Side-chain replacements in an antibody against a cyclic nucleotide-binding domain

The target is a cyclic nucleotide-binding domain-containing protein from Chloroflexota.

Target sequence: MTGNTLEELLRANPWFSALDEAQFDAMLAISSEASWPAGTIIFREGEPNKNVYLICEGHVALDIAVPMRGRVTILTLSDGDVFGWSAVLPVINIRTASARAIEDTQAIAFDGVGMQEACERNHELGFNVFRRLTNVVAARLAATRMQLLDMYATGSEGDD

Starting antibody Fv, numbered sequentially along each chain: VH: QVQLQESGPGLVKPSETLSLTCSVSGASIRFYFWIWIRQPAGKGLEWIGRFWFLGKNRYNPSLRSRVTMSVDTSKNQFSLKLTSVTAADTAVYYCARGNNEFDGSKPLDYWGQGTLVTVSS VL: DIQMTQSPATLSASVGDRVSITCRASQSIDDNLAWYQQKPGKAPKLLIYKAFFLQSGVPSRFSGSGSGSEFTLTISSLQPDDFAIYYCQQDYGSLWTFGQGTKVEIK

Folding the sequences together gives this model.
Amino acid sequence: MTGNTLEELLRANPWFSALDEAQFDAMLAISSEASWPAGTIIFREGEPNKNVYLICEGHVALDIAVPMRGRVTILTLSDGDVFGWSAVLPVINIRTASARAIEDTQAIAFDGVGMQEACERNHELGFNVFRRLTNVVAARLAATRMQLLDMYATGSEGDD
Amino acid sequence: QVQLQESGPGLVKPSETLSLTCSVSGASIRFYFWIWIRQPAGKGLEWIGRFWFLGKNRYNPSLRSRVTMSVDTSKNQFSLKLTSVTAADTAVYYCARGNNEFDGSKPLDYWGQGTLVTVSS
Amino acid sequence: DIQMTQSPATLSASVGDRVSITCRASQSIDDNLAWYQQKPGKAPKLLIYKAFFLQSGVPSRFSGSGSGSEFTLTISSLQPDDFAIYYCQQDYGSLWTFGQGTKVEIK
């Protein structure tokens, strides 16, 4: 990390600004530093959910296996982005994509179960976390719709 | 409502240091990405650097050796220093906010009005 | 670093025309592309982010498309207010770059 302690980085995070000291200490207890060299597979599609990651420095590709097309990158993420969001969702038990470090990457890891519990105890934290997740879901839905349109498209760019 | 305002000297002598400050209202400097961009007269936009409280500052490689960005959280301001300036550094300088609430994207959704800095004897 | 090349440099069109501006990246940048509009003497204004999401308050005649290394900004029916210089910008990774700009003029 860039010389700041994990505690200092977390205190600056807007997601945690509403926490009292006991709640903050609980979040710190589920947090750790993580790093991966370029090329590392951080987790694989189908693995049990574990951590949610906030990228401090680096670049990560999310890949899925597509029948007849092999591994396809669906999204790339860099400084300030979060991946592994499925670990926050109570109804999703496994990784829905593989994550791969494109370059040397440093991140803050949060235990997914711990994050779910923290959001339940502090609804302002929960609002901030799920607002960010809603934007992620909306962006991925739009990207999926464009991919489907591209697969079936036969018209010119002049069509709506 | 988020507003950004650049301030600093409009005239800087060659070989000296250009210093600018961006004052931010309507959002805490601790959140989001904060960016400096410049535009020489009649030319395009050039990204200078960005600040993010939870990570490293990042700078345009062509300017990296001369650029420093800093923050004053108590005044909700971020600043640019560009050393050893020449006439080529004459430009309008903008500060902007990079909105990191979007997956994989940091669009520059709020901009200051810009301030002209002239490098001249 | 990632170079962004816009074409054309200048585009002349009449009110009501459909116009398109192309932006090409020197490598794949997935959909990490934004479009900005800049009018004389003003700061740039965000139009589109992540290749095709329309920023709030931007008229629906603006649209974006593309992924990978080639992207298009389209204005479906050019209005007098659309005279401006348009810039693309990649936000792939941590080292960002702008295209050189495309000026849109009325005939």
């Amino acid at each position: 990390m860039t010389g700041n302690t994990l505690e200092e980085l977390l205190r600056a995070n807007p997601w945690f600004s509403a926490l009292d000291e006991a709640q903050f200490d609980a979040m710190l207890a589920i947090s750790s530093e993580a790093s991966w060299p370029a090329g590392t597979i951080i987790f694989r599609e189908g693995e049990p959910n574990k951590n949610v990651y906030l990228i401090c420095e680096g670049h990560v590709a999310l890949d899925i296996a597509v029948p007849m097309r092999g591994r396809v990158t669906i999204l790339t993420l860099s400084d300030g982005d979060v991946f592994g969001w499925s670990a926050v969702l109570p109804v999703i038990n496994i990784r829905t994509a593989s994550a791969r470090a494109i370059e040397d990457t440093q991140a803050i890891a949060f235990d997914g179960v711990g994050m779910q519990e923290a959001c339940e105890r502090n609804h302002e934290l929960g609002f901030n976390v799920f607002r960010r997740l809603t934007n992620v879901v909306a962006a991925r839905l739009a990207a999926t719709r464009m991919q489907l349109l591209d697969m079936y498209a036969t018209g010119s760019e002049g069509d709506d | 409502q988020v507003q950004l305002q650049e301030s600093g000297p409009g005239l800087v002598k060659p070989s000296e240091t250009l210093s600018l400050t961006c004052s931010v209202s309507g959002a805490s400097i601790r959140f989001y990405f904060w960016i400096w961009i410049r535009q020489p007269a009649g030319k395009g936009l050039e990204w200078i650097g960005r600040f993010w409280f939870l990570g490293k500052n990042r700078y345009n490689p062509s300017l990296r050796s001369r650029v420093t960005m800093s923050v004053d959280t108590s005044k909700n301001q971020f600043s640019l220093k560009l050393t050893s300036v020449t006439a080529a550094d004459t430009a309008v300088y903008y500060c902007a906010r990079g909105n990191n609430e979007f997956d994989g994207s940091k669009p520059l959704d709020y901009w200051g009005q810009g301030t002209l800095v002239t490098v001249s004897s | 670093d990632i170079q962004m090349t816009q074409s054309p440099a200048t585009l002349s069109a009449s009110v009501g025309d459909r116009v398109s501006i192309t932006c090409r990246a020197s490598q794949s940048i997935d959909d990490n592309l934004a479009w900005y509009q800049q009018k004389p003497g003003k700061a740039p204004k965000l139009l589109i982010y992540k290749a095709f999401f329309l920023q709030s308050g931007v008229p629906s005649r603006f649209s974006g498309s593309g992924s990978g290394s080639e992207f298009t900004l389209t204005i479906s029916s050019l209005q007098p207010d659309d005279f401006a210089i348009y810039y693309c910008q990649q936000d792939y990774g941590s080292l960002w770059t702008f295209g050189q700009g495309t000026k849109v003029e009325i005939k």

All structures and effects on binding described here are computational predictions, not experimental measurements.

The first trial combines VH F31S with VL I29E, and the modelled interaction gets stronger. In CDR-H1, the phenylalanine lies against target A12 and P14, and the smaller serine keeps only P14. In CDR-L1, the glutamate brushes target T76, where isoleucine has no steady contact. Hydrogen bonds also form from VL S94 to target S78 and from VL S67 to target D150, so the benefit may be indirect. Both replacements enter the running best.

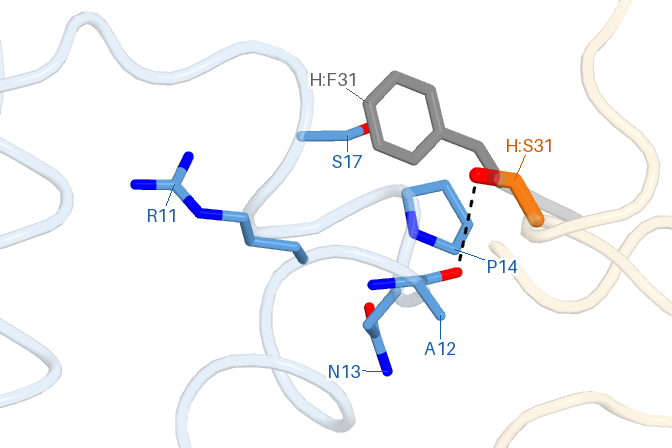
VH F31S near target A12 and P14, with the old side chain gray, the new one orange and the target's residues blue. Dashes in these pictures mark polar contacts in a single prediction; the discussion ignores those that don't recur across predictions.

Adding VH G55F, N100K and D103F brings a predicted gain. In CDR-H2, F55 rests on target L9 and C56, a surface that glycine hardly reaches. In CDR-H3, K100 hydrogen-bonds to the backbone of target G80 and forms a salt bridge with target D81. The old VH D103 pairs with target R140 but also sits near the like charge of D81. Phenylalanine gives up the pairing, removes the repulsion and contacts target V82, W85, V129, R132 and V136. Better burial and charge matching plausibly both help, though no single replacement can take the credit. All three are carried forward.

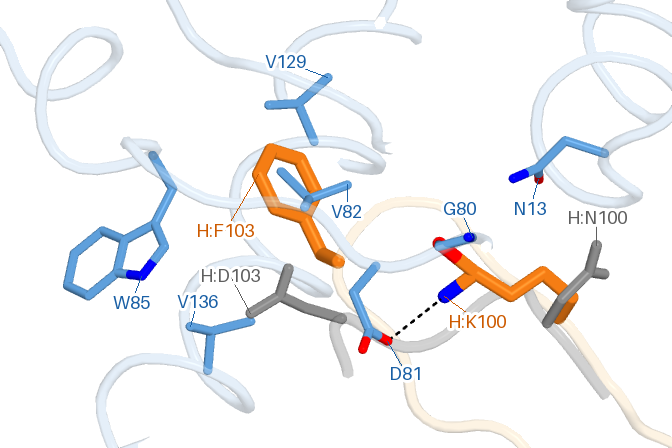
VH D103F and N100K with target G80, D81, V82, W85, V129 and V136, the old binder laid onto the new pose.

VL D30N, tried alone, is computed to be favorable. Aspartate and asparagine both only graze target L75 and T76, but the neighboring VL E29 gains a backbone hydrogen bond to T76. Removing a negative charge between VL E29 and D31 may help the loop settle against this target strand. The running best now includes N30.

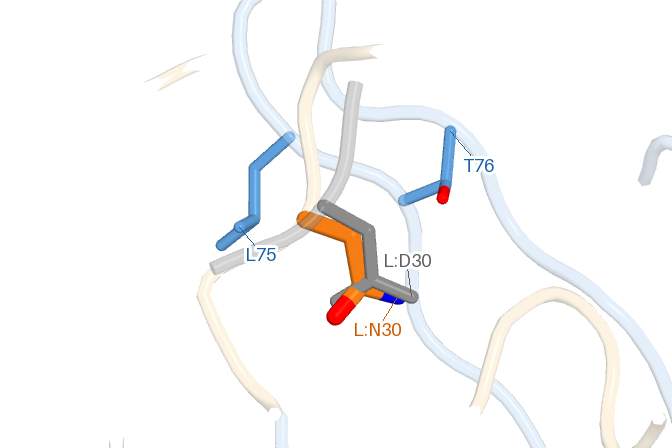
VL D30N beside target L75 and T76.

With VL G93H in CDR-L3, the modelled interaction gets much weaker. Glycine makes slight contact with target H59 and S78. Histidine leans on H59, but VH R50 and K106 lose contacts with target D79, and VL E29 loses target I74. The ring probably needs more room than the site offers, or the loop depends on glycine's flexibility. Glycine stays.

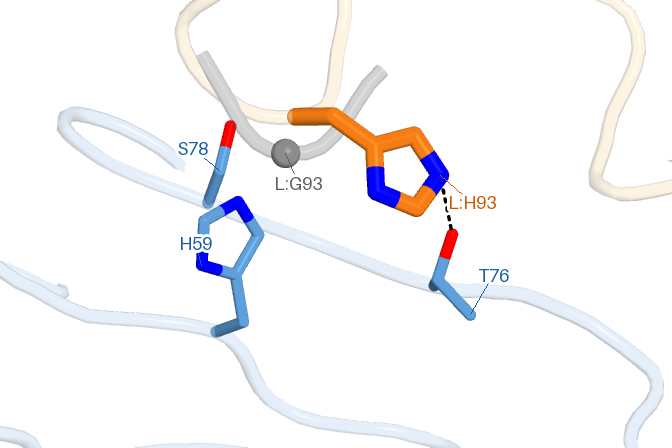
VL G93H among target H59, T76 and S78.

Pairing VH F103E with VL G93H gives a large predicted loss. The glutamate leaves target W85, V129 and R132 for L75, L77 and a salt bridge with R140, while VL H93 hydrogen-bonds to target H59. The pose shifts, and CDR-H1 lets go of target P14. The new polar contacts do not rescue the design, but since G93H is costly alone, the glutamate's share is unclear.

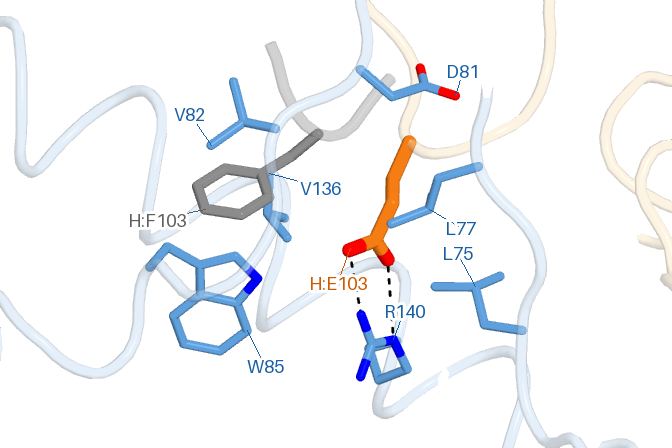
VH F103E with target L75, L77, W85 and R140, the old binder laid onto the new pose.

The next trial combines VH F33Y and F103E with VL G93H and is computed to be strongly unfavorable. The model cannot place the antibody reliably, so no new contacts can be read. In the running best, VH F33 lies against target D79, and tyrosine would add a hydroxyl there. The other two replacements already fare poorly together, so this says little about tyrosine.

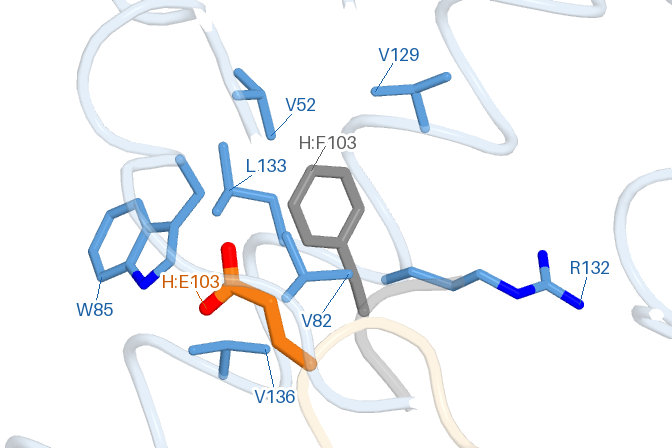
VH F103E with target V82, W85, V129 and R132, the variant laid onto the earlier design's pose.

VH F33Y together with VH E101N makes the modelled interaction weaker. The tyrosine trades packing on target D79 for a hydrogen bond to its backbone. The neutral asparagine gives up the glutamate's salt bridge with target R132, and VH F102 loses target M115. The missing charge pair is a plausible cause, though it is not isolated, and the running best is unchanged.

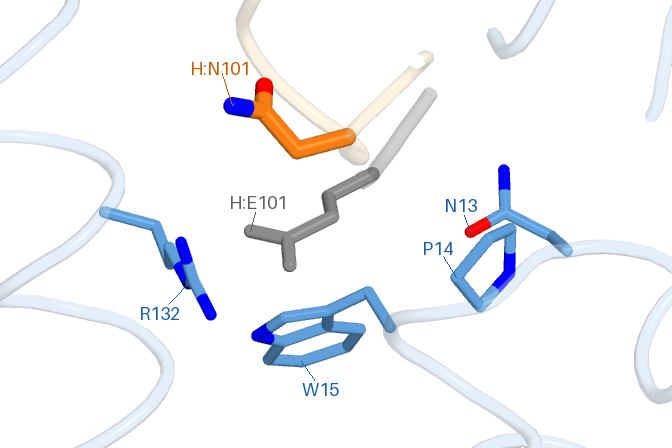
VH E101N near target P14, W15 and R132.

A predicted loss follows VH R50K, F55H and R58M, all in CDR-H2. Lysine keeps the salt bridge with target D79 but not the arginine's packing. Histidine still meets target L9 and C56, with a more polar ring. Methionine cannot replace the salt bridges from VH R58 to target D79 and E103, and only skims target E57. This acidic patch seems to prefer both arginines, which are retained.

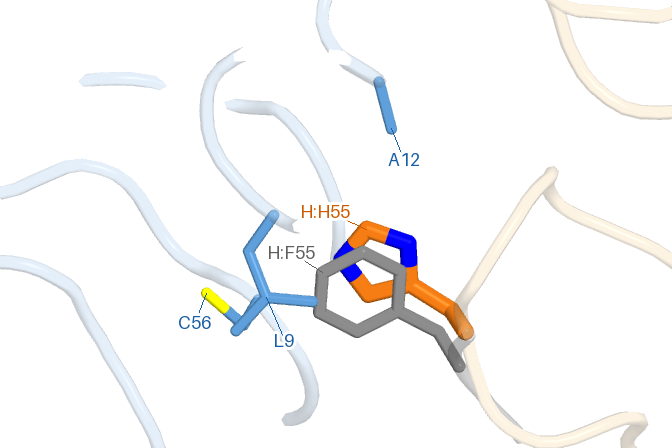
VH F55H beside target L9, A12 and C56.

The combination of VH F55V, VH E101Y and VL F52M is computed to be highly unfavorable. No dependable pose emerges. The replacements shrink the side chain on target L9 and C56, remove the charge paired with target R132, and take an aromatic ring off target A142. Any of these could matter, and none is kept.

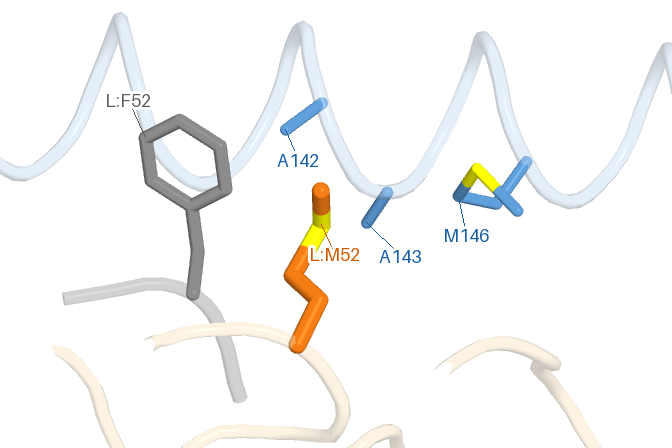
VL F52M near target A142, A143 and M146.

VH Y32N leaves the modelled interaction about the same. Asparagine contacts target P14 just as tyrosine does, which suggests that this CDR-H1 position does not need a ring. Elsewhere, VH K100 gains a salt bridge with target D81, while VH K106 loses its hydrogen bond to target S78 and VL E29 loses target I74. The running best keeps tyrosine.

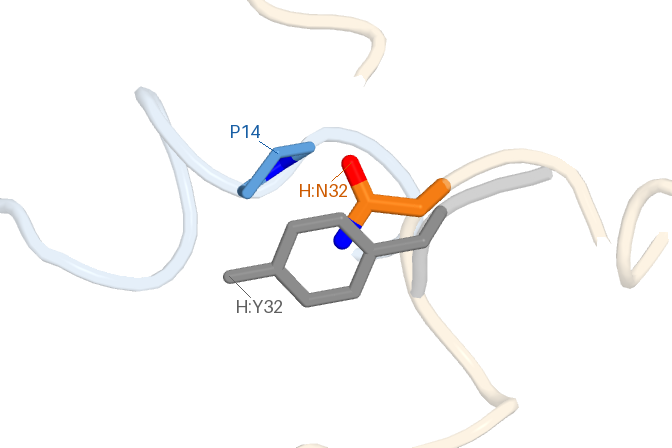
VH Y32N beside target P14.

For VH F33D, VH F102V and VL F53Y, the predicted loss is large. The pose is too uncertain to interpret, but the old contacts suggest reasons. VH F102 occupies a hydrophobic pocket of target W15, F16, L54, V82, F110 and M115, which valine would probably underfill. Aspartate at VH 33 would face the like charge of target D79. The change at VL F53, which rests on target N135, A138 and A139, is chemically milder. The set is dropped.

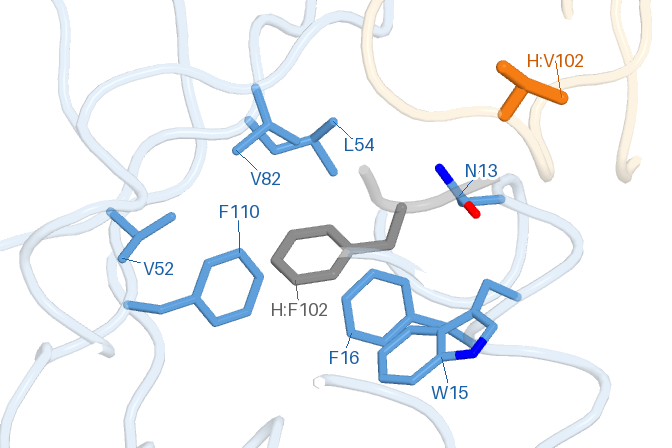
VH F102V with target W15, F16, L54, V82 and F110, the variant laid onto the earlier design's pose.

When VH F103W joins VL E29L and F52L, the modelled interaction becomes far weaker. Tryptophan keeps target W85 but exchanges V129 and R132 for V82 and V136. VL L52 moves from target A142 to M146, Q147 and D150. VL L29 has no steady contact, whereas the glutamate lies along target T73 to L75 and makes backbone hydrogen bonds with T76. Losing this strand contact may matter, and the bulkier tryptophan may also disturb the fit. None of the three is adopted.

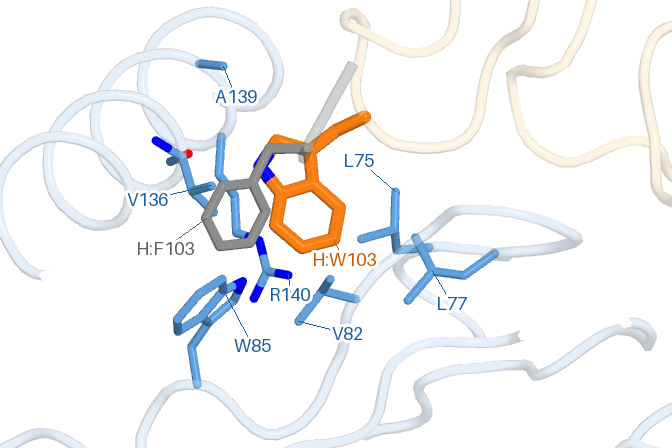
VH F103W with target V82, W85 and V136, the old binder laid onto the new pose.

VH R50H, VL F52D and VL G93N together are computed to be very unfavorable. The model finds no convincing arrangement of the complex. Histidine is shorter than arginine and mostly neutral, so it would be a poor partner for target D79. Aspartate puts a charge by the nonpolar target A142, and asparagine adds bulk where glycine sits near target H59. These possible causes cannot be separated, and the running best stands.

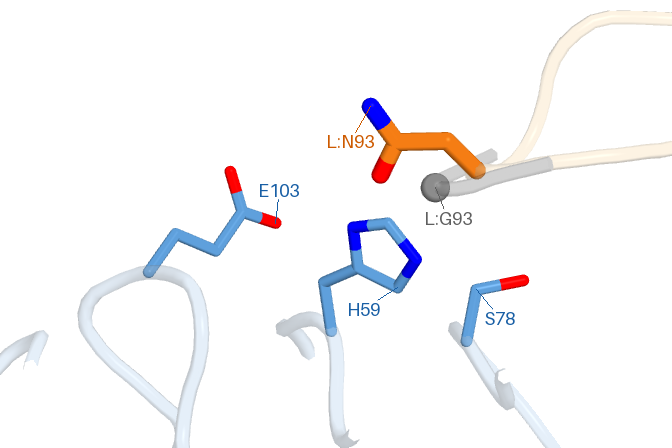
VL G93N near target H59, S78 and E103.

A large predicted loss comes with VH K56Y, VH F102I and VL S94K. The pose shifts, and isoleucine makes no steady contact, leaving the pocket that phenylalanine fills. The tyrosine reaches target M1, T2 and Q106 but lacks the lysine's salt bridge with target E57. VL K94 pairs with target E103 in place of the serine's hydrogen bonds to target S78 and D79. The new contacts apparently cannot make up for the old ones, and the replacements are set aside.

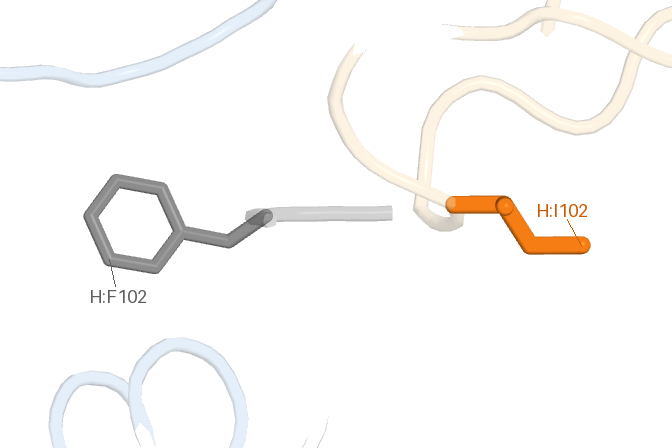
VH F102I, the old binder laid onto the new pose, with no target residue close enough to be drawn.

With VL Y92S and S94T, both in CDR-L3, the modelled interaction weakens sharply. Serine loses the tyrosine's packing on target H59 and T76. Threonine keeps a hydroxyl, yet makes none of the hydrogen bonds from VL S94 to target S78 and D79, perhaps because its methyl group crowds the site. A new backbone hydrogen bond from VL G93 to S78 is not enough, and the original loop stays.

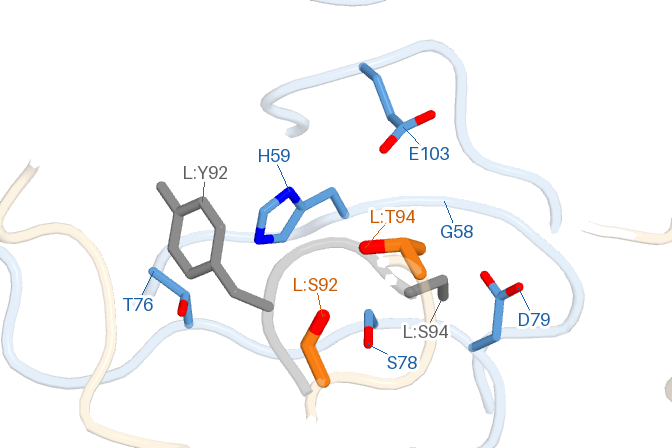
VL S94T and Y92S with target H59, T76, S78 and D79.

VH L54A with VH R58S is computed to be strongly unfavorable. No reliable pose is found. Both replacements shorten CDR-H2 side chains: alanine would hardly cover target N4, E8 and L9 as leucine does, and serine cannot form salt bridges with target D79 and E103. The longer side chains remain.

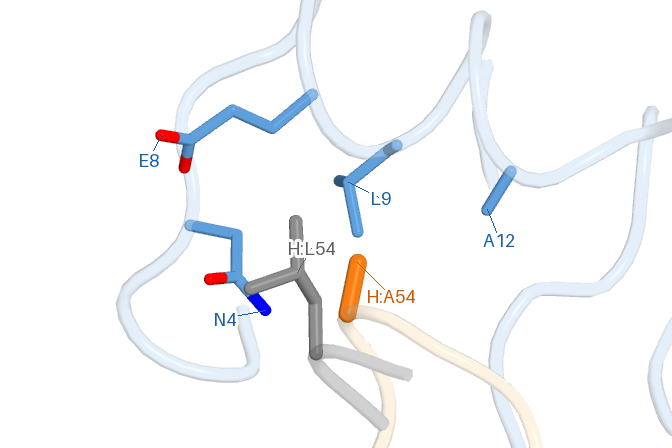
VH L54A near target N4, E8, L9 and A12.

VH R30Y, VH F55N and VL Y92R produce a large predicted loss. Here too the antibody's placement is uncertain. VH R30 has only a glancing contact with target A12, so the likelier causes are the polar side chains replacing rings on target L9 and C56 and on target H59 and T76. The set is not carried forward.

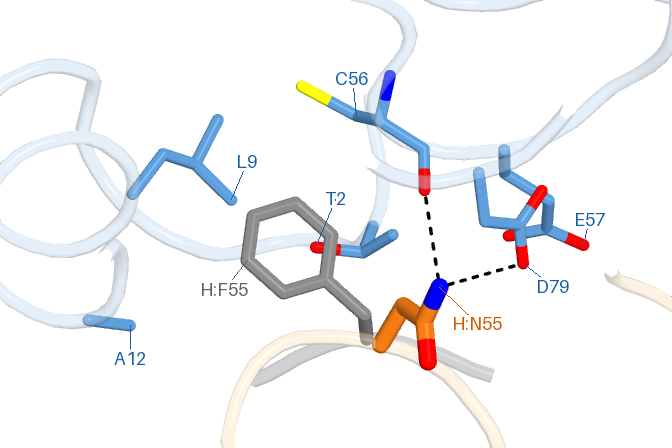
VH F55N near target L9, A12 and C56.

The best design overall is the one from the third trial, carrying VH F31S, G55F, N100K and D103F with VL I29E and D30N. Its modelled interaction is much stronger than that of the starting antibody, and its interface is predicted with confidence.

Final sequence: VH: QVQLQESGPGLVKPSETLSLTCSVSGASIRSYFWIWIRQPAGKGLEWIGRFWFLFKNRYNPSLRSRVTMSVDTSKNQFSLKLTSVTAADTAVYYCARGNKEFFGSKPLDYWGQGTLVTVSS VL: DIQMTQSPATLSASVGDRVSITCRASQSENDNLAWYQQKPGKAPKLLIYKAFFLQSGVPSRFSGSGSGSEFTLTISSLQPDDFAIYYCQQDYGSLWTFGQGTKVEIK

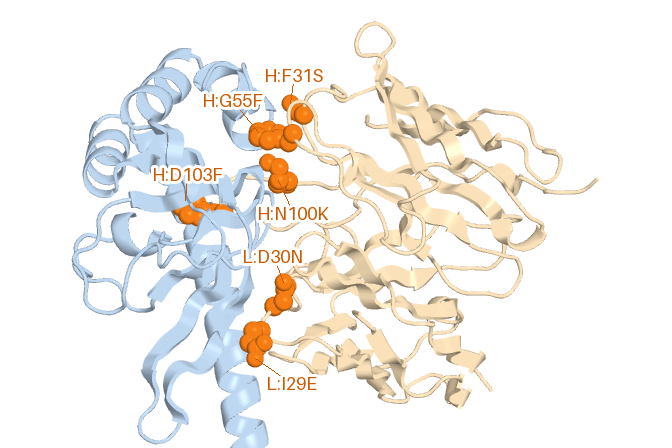
The whole final complex, with the target pale blue, the binder pale orange and the side chains that differ from the start as orange spheres.

The predictions favor a binder that fills this target's nonpolar sites and matches the charges around them, although most positions are tested only in combination. Phenylalanine suits VH 102, in the pocket around target W15, F16 and F110, and VH 103, against target W85 and V129. VH L54 and F55 cover the surface around target L9, and VL F52 and F53 lie on the helix bearing target A139 and A142. The acidic target residues E57, D79, D81 and E103 favor positive partners at VH 50, 56, 58, 100 and 106, while target R132 pairs with VH E101.

Along the target's stretch from T73 to D79, the predictions favor VL E29 beside a neutral N30, and a CDR-L3 that keeps Y92, G93 and S94. They disfavor bulk at VL 93, and combinations that shrink the buried rings or remove the salt bridges around target D79. The positions facing target P14 appear more forgiving, accepting serine at VH 31 and asparagine at VH 32.